Side-chain edits in a minibinder against dTDP-4-dehydrorhamnose 3,5-epimerase

The site considered here on dTDP-4-dehydrorhamnose 3,5-epimerase poses a problem of mixed chemistry. Its strands and loops present nonpolar side chains alongside positive charges and exposed peptide groups, and a binder has to cover the former without leaving the latter stripped of water and short of partners. All structures and binding effects described below are computed, and none is measured by experiment.

The target sequence is: MAIGTQATIFADARIFMPDVYEDDRGFFKETYSTRKYRELGLADEFVQDSVSFSIRNVIRGLHYDRAMSKFVQVLRGKIWDVIVDVRPPSATYLRWQGFYLSEHDHKQLYIPPGFAHGFIALADDVIFSYKHGALYDPATEGAIRWNDPRLGIAWPLVGEPRLSAKDSAAPLFADTGLPPSPH

The starting design, a three-helix minibinder of 71 residues, is: MKLTRAEFGKKFQKAAQKVYKKVLKKHDDEYSDEAFKEFDKAQLKVFDKLGKYLDPEEAKDYAFFLEDKNK

Backbone model:
Amino acid sequence: MAIGTQATIFADARIFMPDVYEDDRGFFKETYSTRKYRELGLADEFVQDSVSFSIRNVIRGLHYDRAMSKFVQVLRGKIWDVIVDVRPPSATYLRWQGFYLSEHDHKQLYIPPGFAHGFIALADDVIFSYKHGALYDPATEGAIRWNDPRLGIAWPLVGEPRLSAKDSAAPLFADTGLPPSPH
Amino acid sequence: MKLTRAEFGKKFQKAAQKVYKKVLKKHDDEYSDEAFKEFDKAQLKVFDKLGKYLDPEEAKDYAFFLEDKNK
């Protein structure tokens, strides 16, 4: 079996494991293939690719977009990636799940539209790859403070994180305009 | 004394950071697969201590979430 899949607590978010060809020189893998991934149920048409570089203890996020899916993987290093369901009608609204992703496990995460996303870099030189299902649109995007106490995300953080000024100033959940959980 | 979900979230994050610090130090500051497994166990232990202060319906949601995380 070439490409593996693994469920998450969310019906429409999923882990993929690509087929990796290793020898004594290193490895080769296809990080994405339209037909192969569509056969596994990933039908998104990705329109933009991005890369970030992060040093240890950098946190990026939490960012959401009501229209943009993402397909993400670590090319170098290790992260703990977290997604939060911020779709008000969802049965899993405001629940979160974290995932260890690394260059060595080759795990890929599909993030549906309407999820908040962030990660912490757990290695000194992290190269993180994103495929985006939509172009950036300020009318559909938003942010939530990484350490919002309502979400209660248990970041595997030791010491103080490093964040951009924008991410540090992101609104708390109560200030986002998103409705409270009916649960 | 009961905690709101927001108050619980603050206490949970703070308590978890302390235990993660201990786990990482035990593993020579390396984020190994063994350290990651201990982080998960530490998270559950922190929840076991603090979850009793949530309303039972609120605690149920957290328990389900943590249970799924360990699958």

In the starting model, binder helix 1 follows the target loop from P149 to V158. The binder's connecting loop and helix 2 reach target R56, K78, Y100 and L122, while helix 3 meets target R95 and W96. Each variant is made from, and compared with, the best design so far, called the parent. Edits always refer to binder residues.

1. A6Y/K10M/L24Y changes helix 1, where A6 grazes target P149 and R150, K10 rests against P149, and L24 lies on target V158. The predicted result is that binding deteriorates sharply. The variant cannot be placed reliably on the target, so its contacts offer no explanation. The added rings may crowd the target loop, but no single edit can be blamed, and the parent is kept.

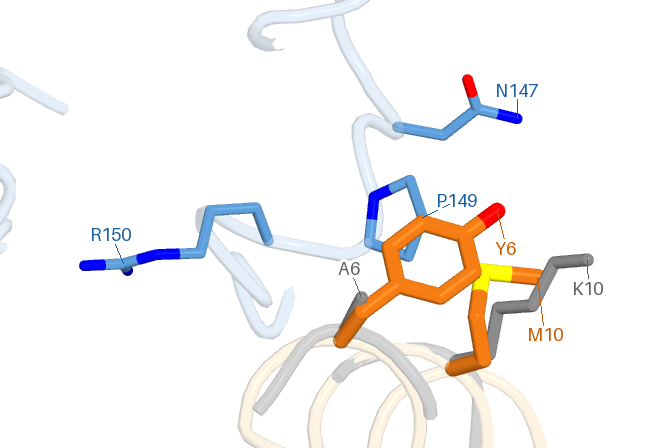
A6Y and K10M, laid onto the parent's pose near target P149 and R150, with old side chains in gray, new ones in orange and target residues in blue. Throughout, dashed lines are the polar contacts of just the one model drawn; a bond that most other predictions lack is treated as absent in the text.

2. Y31R replaces a loop tyrosine that sits against target R56 and L122 and hydrogen-bonds through its backbone to target K78. With Y31R, the predicted affinity of the binder for the target falls steeply. No dependable bound arrangement emerges. A plausible reason is that the edit trades an aromatic face for a positive charge beside the target's own R56 and K78. The tyrosine stays.

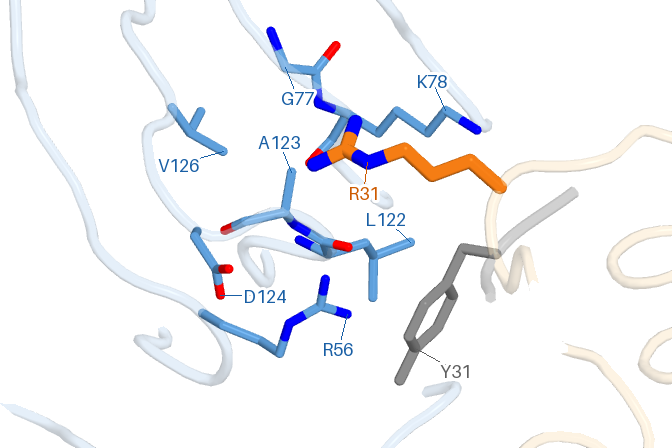
Y31R, laid onto the parent's pose beside target R56, K78 and L122.

3. G9W puts the largest side chain at a helix 1 glycine that only brushes target P149 and G152. For the G9W variant, binding is expected to deteriorate greatly. The model does not settle on a binding mode. Glycine probably lets the helix approach the target loop more closely than an indole ring would allow, and the edit is dropped.

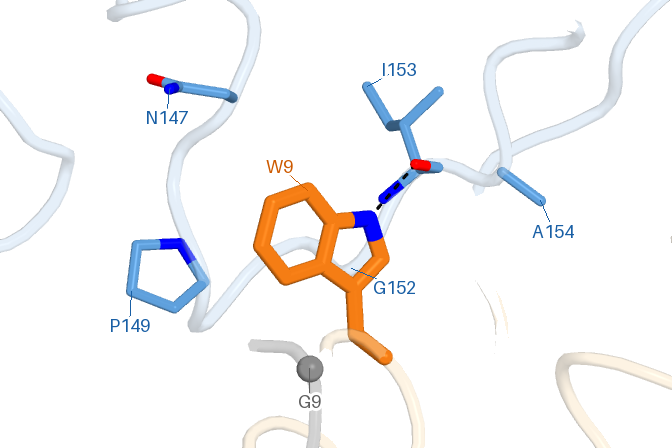
G9W with target P149, G152, I153 and A154.

4. F36V shrinks a helix 2 residue whose ring lies against target Y100 and L122. Here the prediction is that binding deteriorates. The variant's placement is uncertain, but a short, branched valine would be unlikely to span the same nonpolar patch, and it also suits a helix less well. F36 is retained.

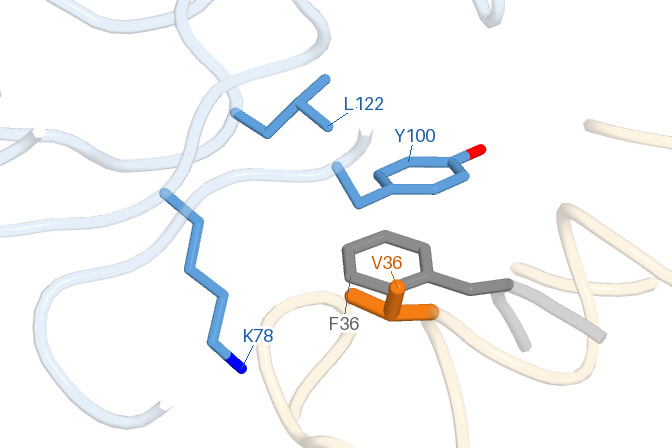
F36V with target K78, Y100 and L122.

5. L24K introduces a charge in helix 1, where leucine contacts target V158. With L24K, the computed affinity falls. There is no trustworthy pose to inspect, although an ammonium group should make a poorer neighbour for valine than leucine's methyl groups do. The earlier variant containing L24Y is compatible with a preference for leucine, without establishing it. The parent stands.

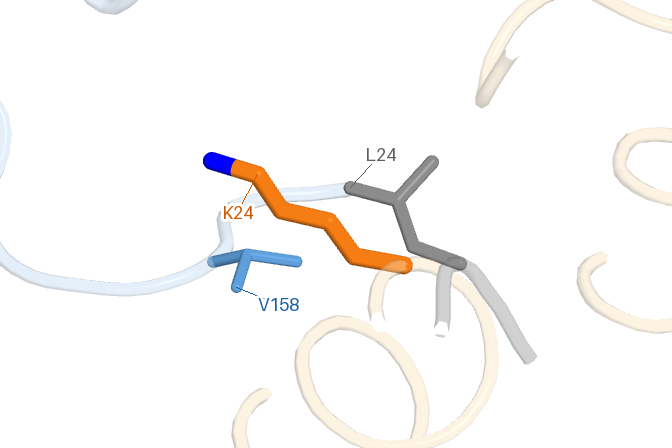
L24K, laid onto the parent's pose next to target V158.

6. A16G/F64L/F65Y spans helices 1 and 3. A16 and F64 lightly touch target A154 and R95, respectively, and F65 leans on target W96. For this variant, modelled binding deteriorates severely. The complex is too poorly defined to assign contacts. Glycine may loosen helix 1, or the helix 3 edits may disturb the fit near target W96, but these effects cannot be separated. None of the edits is kept.

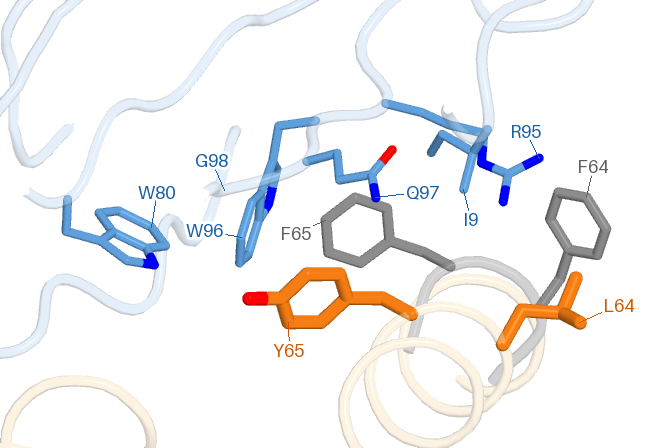
F65Y and F64L with target I9, R95, W96 and Q97.

7. D40M replaces a helix 2 aspartate that lies just within reach of target Y100. The computed outcome is a large loss of binding. No reliable pose results, and so marginal a contact does not readily explain the size of the loss. One possibility is that the position needs a short polar group near the tyrosine hydroxyl. D40 remains.

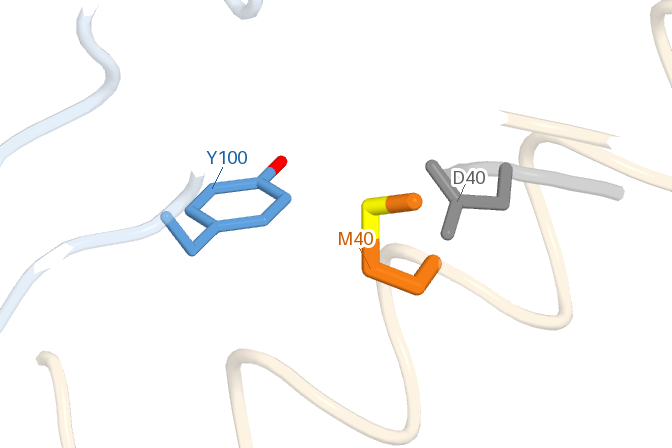
D40M beside target Y100.

8. A6E/F65L/D68T alters A6, which skims target P149 and R150, F65, which contacts target W96, and D68, at the fringe of target I9 and Q97. With these edits, the predicted affinity rises substantially, and the variant becomes the parent. E6 now rests on target P149, and L65 fits against both R95 and W96. T68 meets target I9 and hydrogen-bonds through its backbone to Q97. Elsewhere, binder Y62 contacts target G152 and hydrogen-bonds to its backbone, and binder K69 reaches target W96. Helix 3 appears to seat more fully with a smaller hydrophobe at 65 and no charge at 68, while E6 may complement the nearby target R150. The credit belongs to the set as a whole.

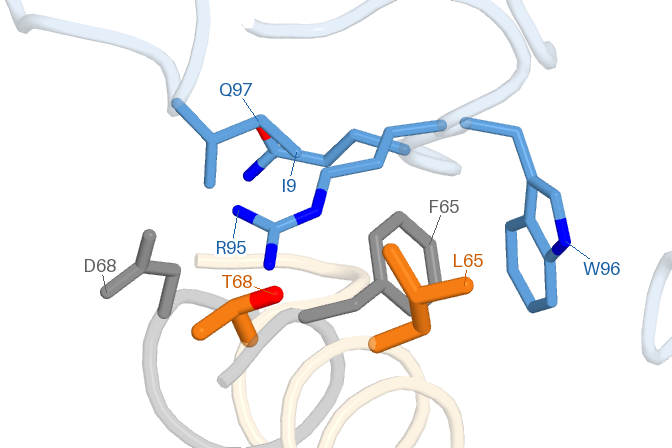
F65L and D68T with target I9, R95, W96 and Q97.

9. Y20F removes the hydroxyl from a helix 1 ring that, in the new parent, lies against target P156. For the Y20F variant, binding is predicted to improve, and the edit is carried forward. F20 extends across target P156, L157 and V158, and binder Y31 picks up contact with target R56. Without a hydroxyl that needs water or a hydrogen-bond partner, the ring can presumably settle further into this nonpolar stretch.

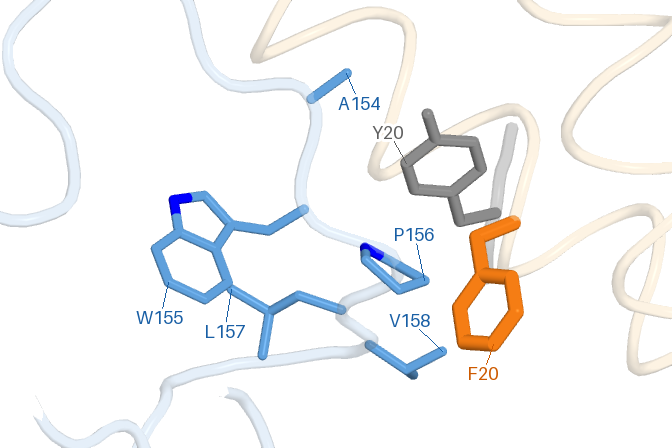
Y20F with the target loop from A154 to V158.

10. D40L returns to the helix 2 aspartate, which in this parent hydrogen-bonds to target Y100. The modelled consequence is weaker binding. L40 finds no lasting partner, and binder F36 loses contact with target K78 and L122, although binder Q43 gains a hydrogen bond to the backbone of target A154. Taken with D40M, this suggests that aspartate helps position helix 2 in a way that nonpolar side chains do not. The edit is set aside.

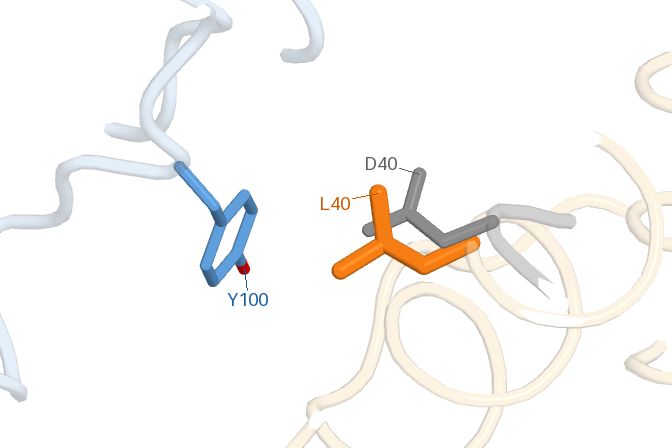
D40L beside target Y100.

11. Q43W enlarges a helix 2 glutamine that now makes only glancing contact with target A154. With Q43W, the expected affinity falls. W43 does lie against target W96 and A154. In addition, binder F12 reaches target G152, binder D33 forms a salt bridge with target K78, and binder D61 hydrogen-bonds to target S181. However, D61 gives up its salt bridge to target R95, and binder K21 leaves target V158. The indole may shift the binder enough to cost more than its new contacts repay. Q43 is kept.

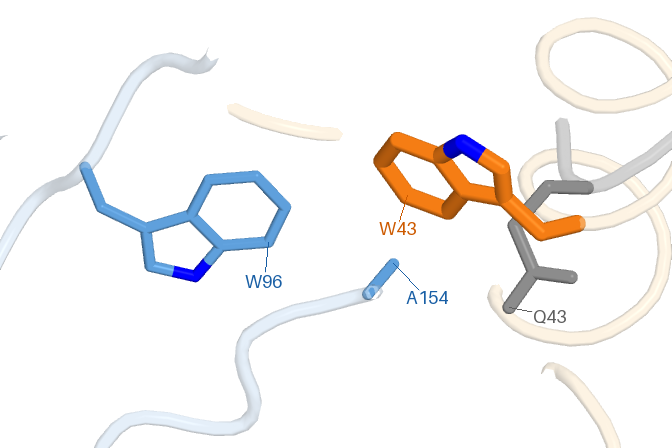
Q43W with target W96 and A154.

12. Y31W enlarges the loop ring that contacts target R56 and L122, at a residue whose backbone hydrogen-bonds to target K78. For the Y31W variant, computed binding deteriorates. W31 keeps the backbone bond and the L122 contact, but exchanges R56 for target P156. In helix 1, Q17 loses target L157, and F20 loses both L157 and V158. The larger ring seems to intrude on the loop that F20 covers, so aromatic character alone appears insufficient. The parent is unchanged.

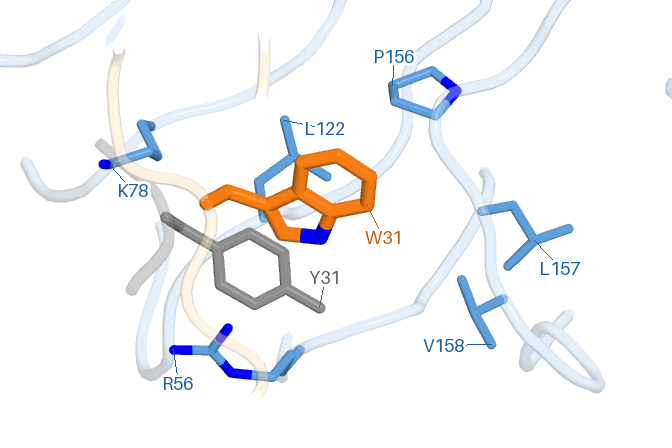
Y31W with target R56, K78, L122 and P156.

13. K69N shortens a lysine just beyond helix 3 that has no persistent target contact in the current parent. The prediction for K69N is that binding improves, and this variant becomes the parent. N69 lies against target W96 and hydrogen-bonds to the backbone of target G98. Binder N70 adds a backbone-to-backbone bond with G98, and the backbone of binder K71 bonds to target Q6. Farther away, target K78 gains a salt bridge with binder D33 and loses its bond to the backbone of binder Y31. The short amide probably anchors the binder's tail along the target strand, allowing its neighbours to pair as well.

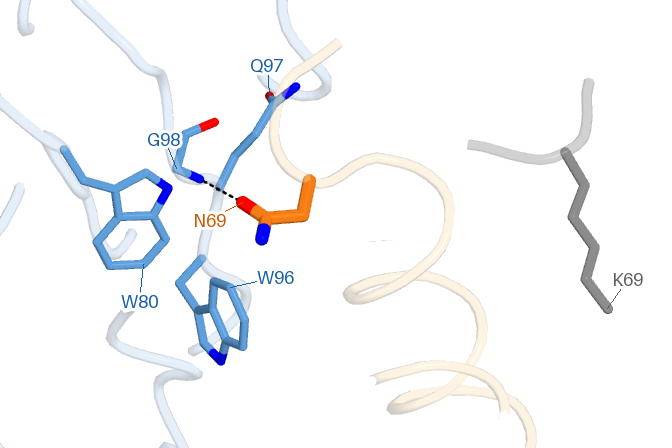
K69N with target W80, W96, Q97 and G98, the earlier binder laid onto the variant's pose.

14. K10Q/Q13Y/D61I alters K10, which contacts target P149, Q13, which lies on target G152 and hydrogen-bonds to the backbone of I153, and D61, which forms a salt bridge with target R95. With these edits, the modelled affinity falls sharply. Q10 keeps the P149 contact, but Y13 moves to target W146 and L157, and I61 only grazes target R95 and H183. Binder F64 also loses R95. Binder R5 gains a hydrogen bond to the backbone of target R150, and binder F36 reaches target P156. The loss of the polar anchors at 13 and 61 is a likely cause, though neither is tested alone. The set is discarded.

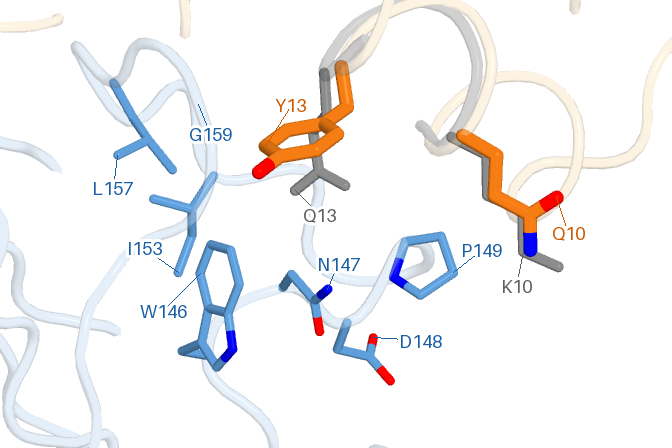
Q13Y and K10Q with target W146, P149, I153 and L157.

15. Y31R/F36L/K71Q changes Y31, which contacts target R56 and L122, F36, which covers target K78, Y100 and L122, and K71, whose backbone bonds to target Q6. For this variant, binding is expected to deteriorate. R31 touches L122, hydrogen-bonds to target N57 and bonds through its backbone to K78, but it brings a positive charge close to R56. L36 retains only Y100, while Q71 preserves the bond to Q6. Binder L24 gains contact with target V158, and binder Q13 loses target G152 and I153. Charge repulsion and reduced nonpolar coverage would agree with the results for Y31R and F36V, although their shares here are unknown. The parent is retained.

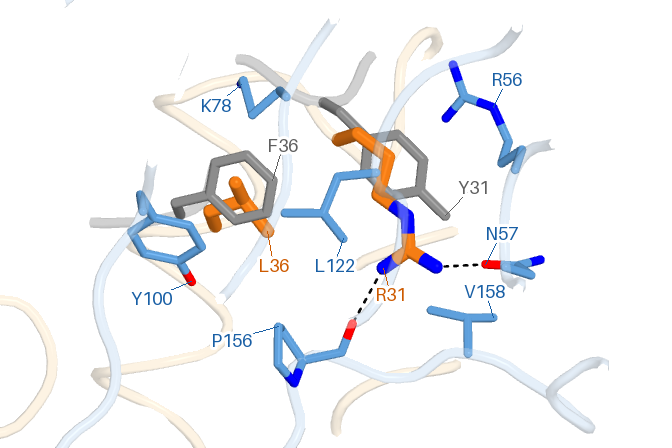
Y31R and F36L with target R56, N57, K78, Y100 and L122.

The best design of the series is variant 13, which carries A6E/Y20F/F65L/D68T/K69N. It is predicted to bind far better than the starting design, and its interface is modelled with confidence.

Its sequence is: MKLTREEFGKKFQKAAQKVFKKVLKKHDDEYSDEAFKEFDKAQLKVFDKLGKYLDPEEAKDYAFLLETNNK

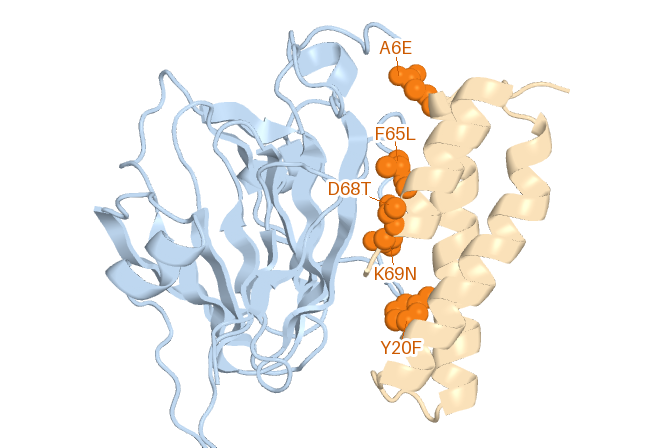
The whole final complex, with the target in pale blue, the binder in pale orange and the side chains that differ from the start as orange spheres.

The predictions favor a binder that matches each nonpolar patch with a side chain of suitable size. Single edits support phenylalanine at binder position 20 over target P156, L157 and V158, tyrosine at 31 against target R56 and L122, and phenylalanine at 36 across target K78, Y100 and L122. They also favor keeping glycine at 9, leucine at 24, aspartate at 40 and glutamine at 43, although none is a main contact in the final model. Binder E6, L65 and T68 are favored as a group, with E6 at target P149 and R150, L65 at R95 and W96, and T68 at I9 and Q97.

Around these patches, the predictions favor polar groups that pair with the target's backbone and charges. Asparagine at binder position 69, bonded to target G98, has the most direct support. The final model also pairs binder Q13 and Y62 with the backbone of target I153 and G152, and binder D33 and D61 with target K78 and R95, respectively. The predictions weigh against positive charge at binder positions 24 and 31, tryptophan at 9, 31 or 43, smaller aliphatic residues at 36, and nonpolar replacements at 40. They also caution against adding contacts that displace existing ones.